Substitutions in a minibinder against a putative AphA-like transcriptional regulator

The target, a putative AphA-like transcriptional regulator from Hyphomicrobiales, or possibly one domain of it: MQTDRVATLPDDAVSVGVLIVTATAPLALEEVVRALSHIGAPSWRPLGDVVVGAVQRLREVGLLAATAVAPWSGERLAPTDWGRAVLPDLLYALPLSDAAPDPGYKLKVVGLDVLDALARERQLQALLAHWRGLAVQWQEAEVRCPCRQPSVRGWMRHNIDLAHSEIAWLTAARS

The starting 65-residue binder: GKPLYPFAERVVERLAEAGNSEGAMRLQLRLDFVQKHPENSAATKVLRDSAEEYDRQLRAAEAAQ

The predicted pose of the binder on its target:
């Protein structure tokens, strides 16, 4: 609680993920937990109490709200107009990582379909820049690495090929 | 028309003075976000609409005194 003071909008991966999965249709809390687990599998499975905390913070600052439902269907969650307005920038700012399990890339890809054309193009450009940068980094490593073991060189070549495959896929997605 | 940011800042102030600390906090967060992302026209619209609605509510409460 003391470290989660409401001085800025929540912008962590779980909070952004909640906004994404509820943006197209209202979801119950347990459905949010399951959706994030499926999206982040196998490496990222946010715990249910972490998701509950994120939902509470999002509701407190007005990014997420409960939807009125029939008595038999239970409470469902959806972004507010404010939540929908800020989501493109929160998603854009979500960090990428090339070293550790990190949902940022997966959320940026999944989130493309909830963005308007301008926000989608901005996100695609960032993803392309990311992979182009990684391709250059691995190409330099392949040339300069003092370790000449075949597996090391093979892994570096594998990563170069992966980056080029991602660039090709993203380039096709722009059209 | 009035510049949006000074207008919203004043509405935040009036909300706090009127004892609506939750409304003041939420509007301040919107103002802070829009200032960091001035190109986000959807967020700017939400800031403007909510600041104008709070202003109308505050003016109505003042008129009822």
């Amino acid at each position: 609680m003391q470290t989660d003071r409401v001085a800025t909008l929540p912008d962590d991966a779980v909070s952004v993920g909640v906004l994404i999965v509820t943006a197209t249709a209202p979801l119950a809390l347990e459905e949010v937990v399951r959706a994030l687990s499926h999206i982040g599998a196998p490496s990222w499975r946010p715990l249910g109490d972490v998701v509950v905390g994120a939902v509470q913070r999002l509701r407190e600052v007005g990014l997420l709200a409960a939807t009125a439902v029939a008595p038999w269907s239970g409470e469902r969650l959806a972004p507010t107009d404010w939540g929908r307005a800020v989501l493109p920038d929160l998603l854009y700012a979500l960090p990428l990582s090339d070293a550790a399990p990190d949902p940022g890339y997966k959320l940026k890809v999944v989130g493309l379909d909830v963005l308007d054309a301008l926000a989608r193009e901005r996100q695609l450009q960032a993803l392309l820049a990311h992979w182009r940068g990684l391709a250059v980094q691995w190409q330099e490593a392949e040339v300069r690495c003092p370790c000449r073991q075949p597996s090391v060189r093979g892994w570096m070549r594998h990563n170069i090929d992966l980056a080029h495959s991602e660039i090709a896929w993203l380039t096709a997605a722009r059209s | 028309g009035k510049p949006l940011y000074p207008f919203a800042e004043r509405v935040v102030e009036r909300l706090a003075e009127a004892g609506n600390s939750e409304g003041a906090m939420r509007l301040q967060l919107r103002l802070d976000f829009v200032q960091k992302h001035p190109e986000n026209s959807a967020a700017t619209k939400v800031l403007r609409d909510s600041a104008e609605e709070y202003d109308r509510q505050l003016r109505a409460a003042e008129a009822a005194q």

The site comprises the target's helical residues R59, E60, V61, D81, W82, A85, V86 and D89 and its loop residues A7, T8, L9 and G62. The binder meets it with helix 2, helix 3 and the loop between them. All structures and binding effects here are computed predictions, not laboratory measurements.

Each substitution is made in the binder and judged against the parent sequence, the best design so far.

Problem: Is the A43E mutant a stronger binder?

Solution: No, it is predicted to be far weaker. A43, in helix 3, rests against the target's W82, and with glutamate the complex cannot be modelled reliably. A longer, charged side chain probably fits poorly so close to the indole ring.

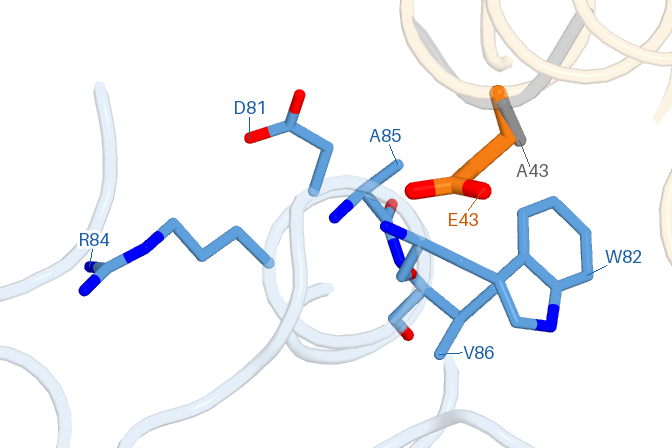
A43E laid onto the parent's pose near target W82 and A85, with the old side chain gray, the new one orange and target residues blue. In every panel, a dashed line is a polar contact in that particular model; some don't hold up in repeat predictions, and the text doesn't count them.

Problem: How should L29K rank against the parent sequence?

Solution: Below it in predicted binding. L29, in helix 2, nestles against the target's T8, L9 and V61, while the lysine mutant has no dependable placement. This largely nonpolar patch likely suits leucine better than a flexible, charged chain.

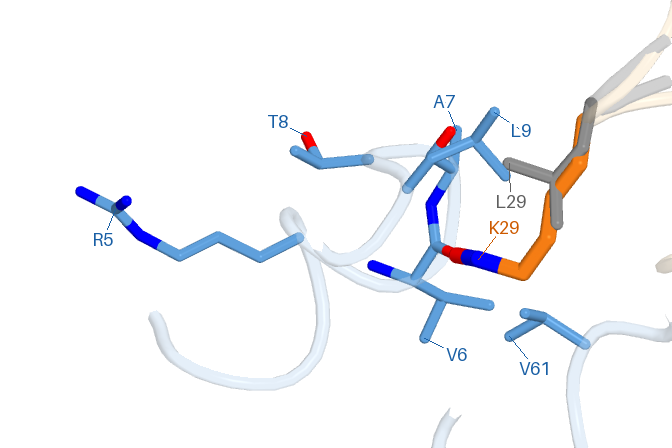
L29K near target T8, L9 and V61.

Problem: Does A43L make the binder bind better?

Solution: No, predicted binding is much worse. Alanine's contact with target W82 gives way to an uncertain pose. Leucine is uncharged, so size alone may be an obstacle here.

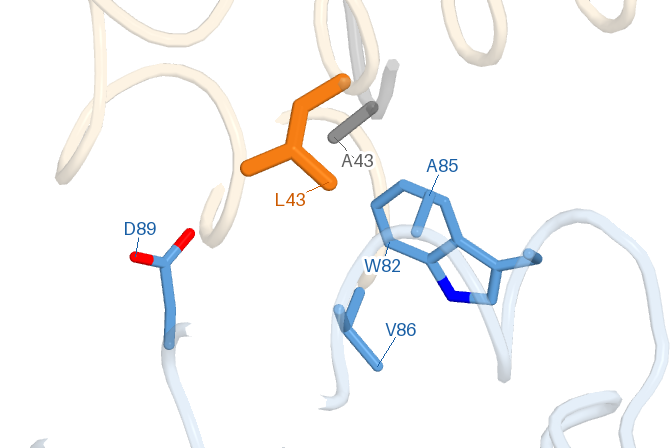
A43L near target W82, A85 and V86.

Problem: Does the A43F mutant lose or gain affinity?

Solution: It is predicted to lose a great deal. Phenylalanine could in principle stack with target W82, but no convincing complex emerges. The space that holds alanine's methyl group seems too tight for a ring.

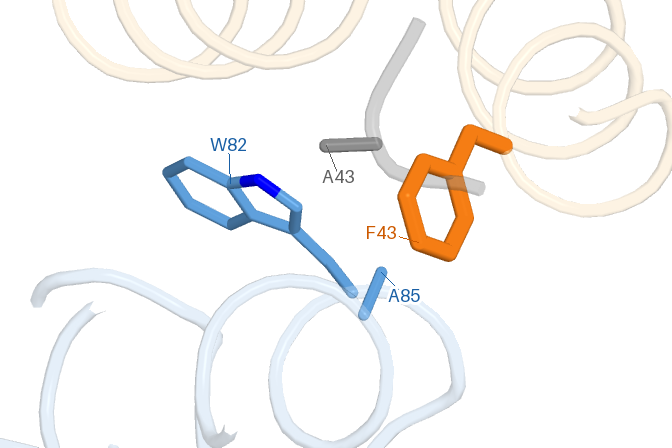
A43F near target W82 and A85.

Problem: What does L29Y do to target engagement?

Solution: Engagement is predicted to weaken, and the binder's position becomes doubtful. Tyrosine's broad, rigid ring may not settle among target T8, L9 and V61 as branched leucine does.

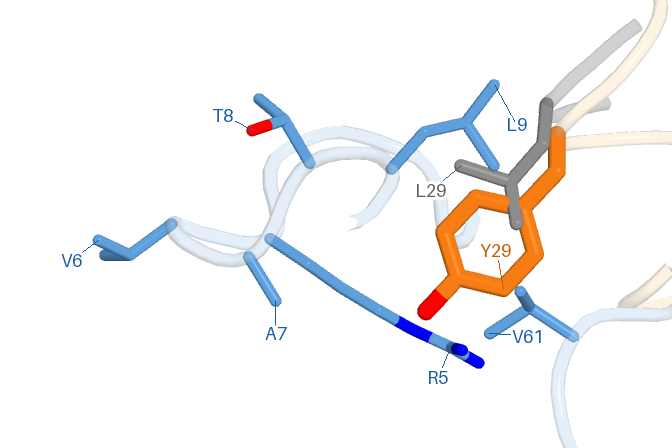
L29Y near target T8, L9 and V61.

Problem: Is the R26N mutant a stronger binder?

Solution: No, it is predicted to bind about as well, and the parent sequence stays. R26, in helix 2, hydrogen-bonds to the target backbone at R59 and E60. The shorter asparagine gives up those bonds and lies against target V61, while binder V34 loses touch with target W82. The arginine's bonds appear dispensable, or are offset by the new contact.

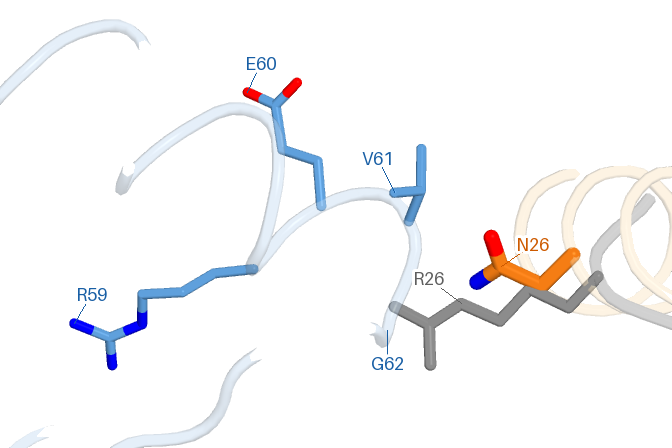
R26N near target R59, E60 and V61.

Problem: Where should A42I rank relative to the parent sequence?

Solution: Lower in predicted binding. A42, in helix 3, touches the target's A85, and the isoleucine mutant cannot be placed with confidence. Two alanines allow a close approach, which a bulkier, branched side chain may prevent.

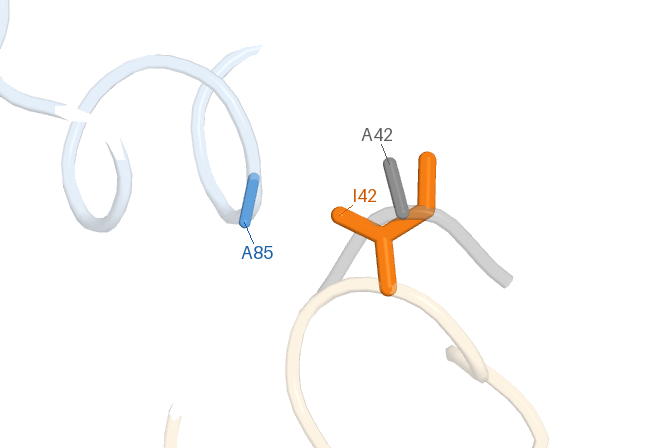
A42I near target A85.

Problem: Does N40L improve binding?

Solution: No, predicted binding falls sharply. N40, in the loop, hydrogen-bonds to target D89 and the backbone of target A85. Leucine is similar in size but can make neither bond, which probably explains why no clear binding arrangement remains.

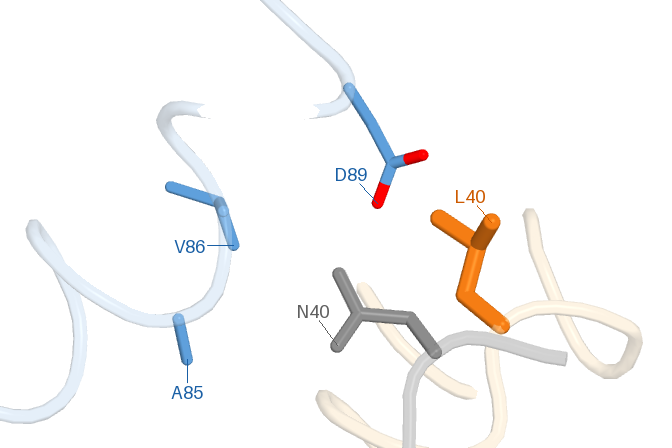
N40L near target A85 and D89.

Problem: Is affinity lost or gained with A43S?

Solution: It is predicted to be gained, and this mutant becomes the parent sequence. Serine keeps alanine's contact with target W82, while binder V34 loses its own. Serine is presumably small enough to fit, but no new hydrogen bond to the target appears, and the contacts do not explain the gain.

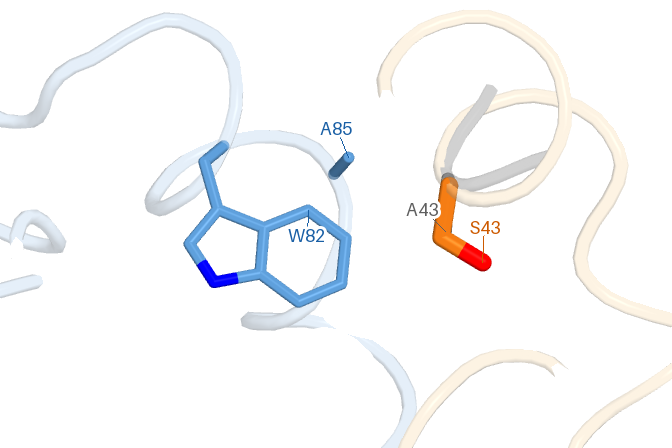
A43S near target W82 and A85.

Problem: What is the consequence of L29F for engagement?

Solution: Much weaker engagement is predicted. Leucine's fit against target T8, L9 and V61 is replaced by an unreliable pose. Since phenylalanine lacks tyrosine's hydroxyl and also does poorly, the ring's shape is the likelier problem.

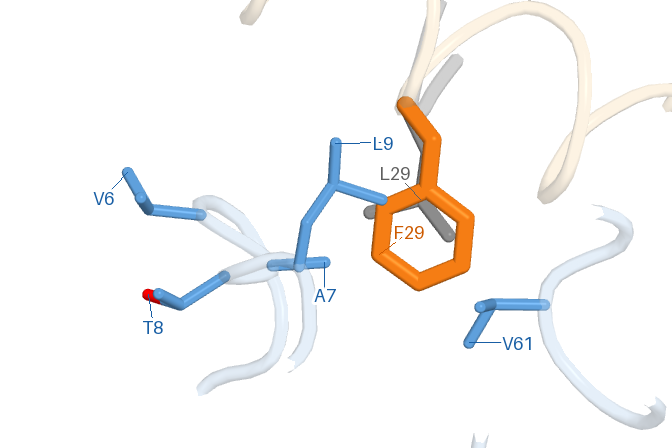
L29F near target T8, L9 and V61.

Problem: Is L29K a stronger binder now that the parent sequence carries S43?

Solution: No, it is predicted to be far weaker, again without a settled pose. Serine at 43 does not seem to relieve the need for leucine's nonpolar contact with target T8, L9 and V61.

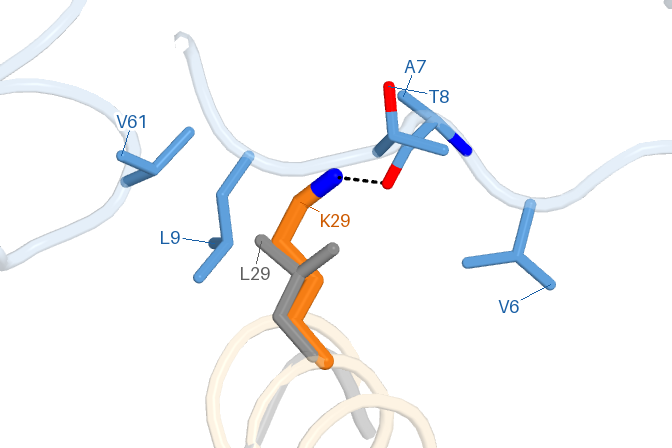
L29K near target A7, T8, L9 and V61.

Problem: How should F33H rank against the parent sequence?

Solution: Far below it in predicted binding. F33, in helix 2, sits at the center of the interface against target L9, W82, V86 and D89. Histidine offers a smaller, more polar ring, but this mutant yields no trustworthy complex, so the contacts cannot show why it fares poorly.

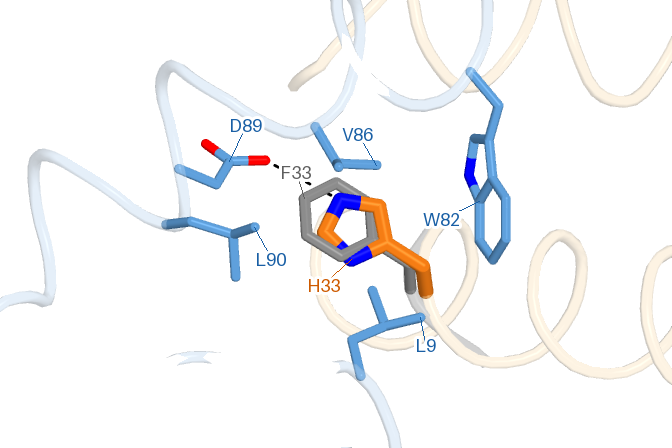
F33H near target L9, W82, V86 and D89.

Problem: Does F33L help the binder hold the target?

Solution: No, predicted binding is much worse, and the pose is uncertain. Leucine stays nonpolar but may lack the flat surface with which phenylalanine spans target L9, W82, V86 and D89.

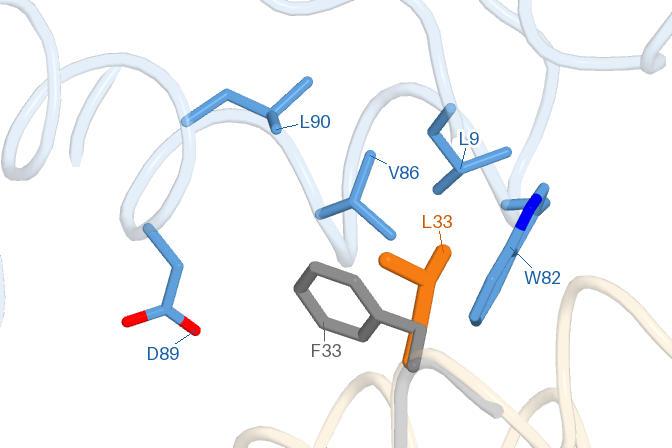
F33L laid onto the parent's pose near target L9, W82, V86 and D89.

Problem: Does the R30M mutant lose or gain affinity?

Solution: It gains predicted affinity and becomes the parent sequence, retaining S43. Both arginine and methionine at this helix 2 position lie against target W82. Methionine plausibly offers the indole a flexible, nonpolar partner without bringing a charge into the interface.

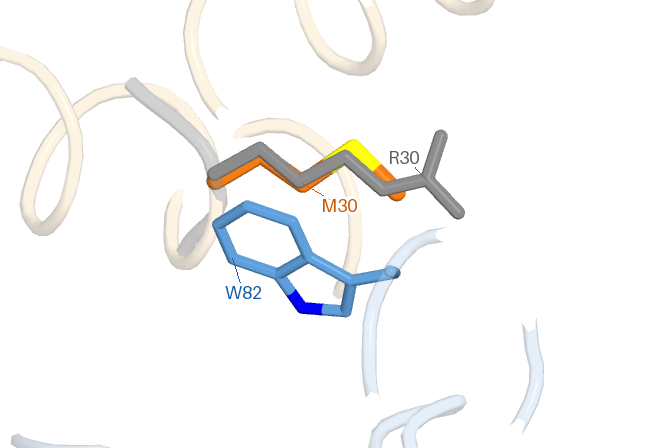
R30M near target W82.

Problem: How does S43D affect target engagement?

Solution: It is predicted to weaken engagement greatly. Serine touches target W82, whereas aspartate leaves the binder without a credible placement. Even a short acid appears too large, or too costly to bury, in this spot.

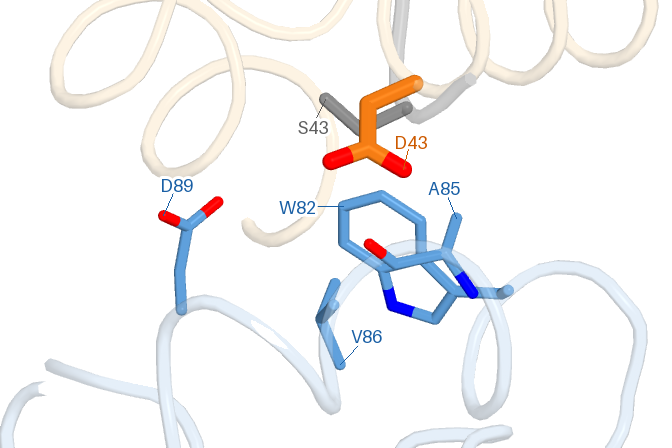
S43D laid onto the parent's pose near target W82, A85 and V86.

Problem: Is F33H a stronger binder in the parent sequence carrying M30 and S43?

Solution: Yes, it is predicted to be stronger, and it is kept. Histidine preserves phenylalanine's contacts with target L9, W82, V86 and D89 and adds a hydrogen bond to D89, a likely source of the gain. The same substitution fares far worse with R30, the only difference between the two backgrounds. Binder residues 30 and 33 are about a helical turn apart and both touch W82, so methionine may provide nonpolar support that the more polar ring needs.

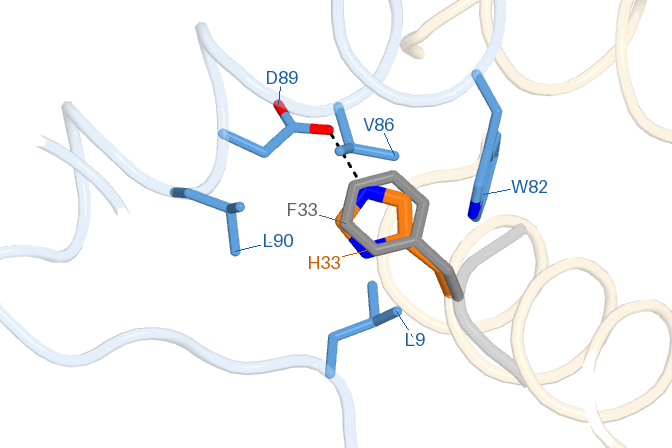
F33H near target L9, W82, V86 and D89.

The best design carries A43S, R30M and F33H, and is predicted to bind far better than the start, with a confidently modelled interface: GKPLYPFAERVVERLAEAGNSEGAMRLQLMLDHVQKHPENSASTKVLRDSAEEYDRQLRAAEAAQ

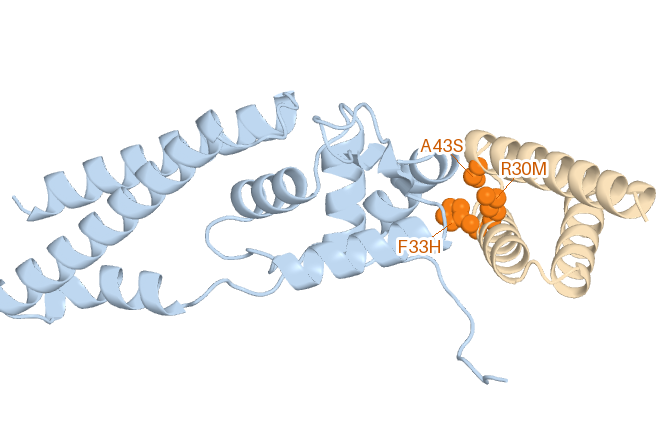
The whole final complex, with the target pale blue, the binder pale orange and side chains that differ from the start as orange spheres.

The predictions favor a binder that closely surrounds the target's W82. That means methionine rather than arginine at binder position 30 and a very small residue at 43, preferably serine, with V46 also touching target W82 and D81. Position 33 appears to need a ring: histidine, which bonds to target D89, is preferred alongside M30, and phenylalanine alongside R30.

On either side, the predictions favor leucine at 29 against target T8, L9 and V61, asparagine at 40 for its bonds to target A85 and D89, and alanine at 42. Position 26 is more forgiving, accepting arginine or asparagine. They disfavor bulk or acidic groups at 43, isoleucine at 42, lysine or aromatic rings at 29, and leucine at 33 or 40.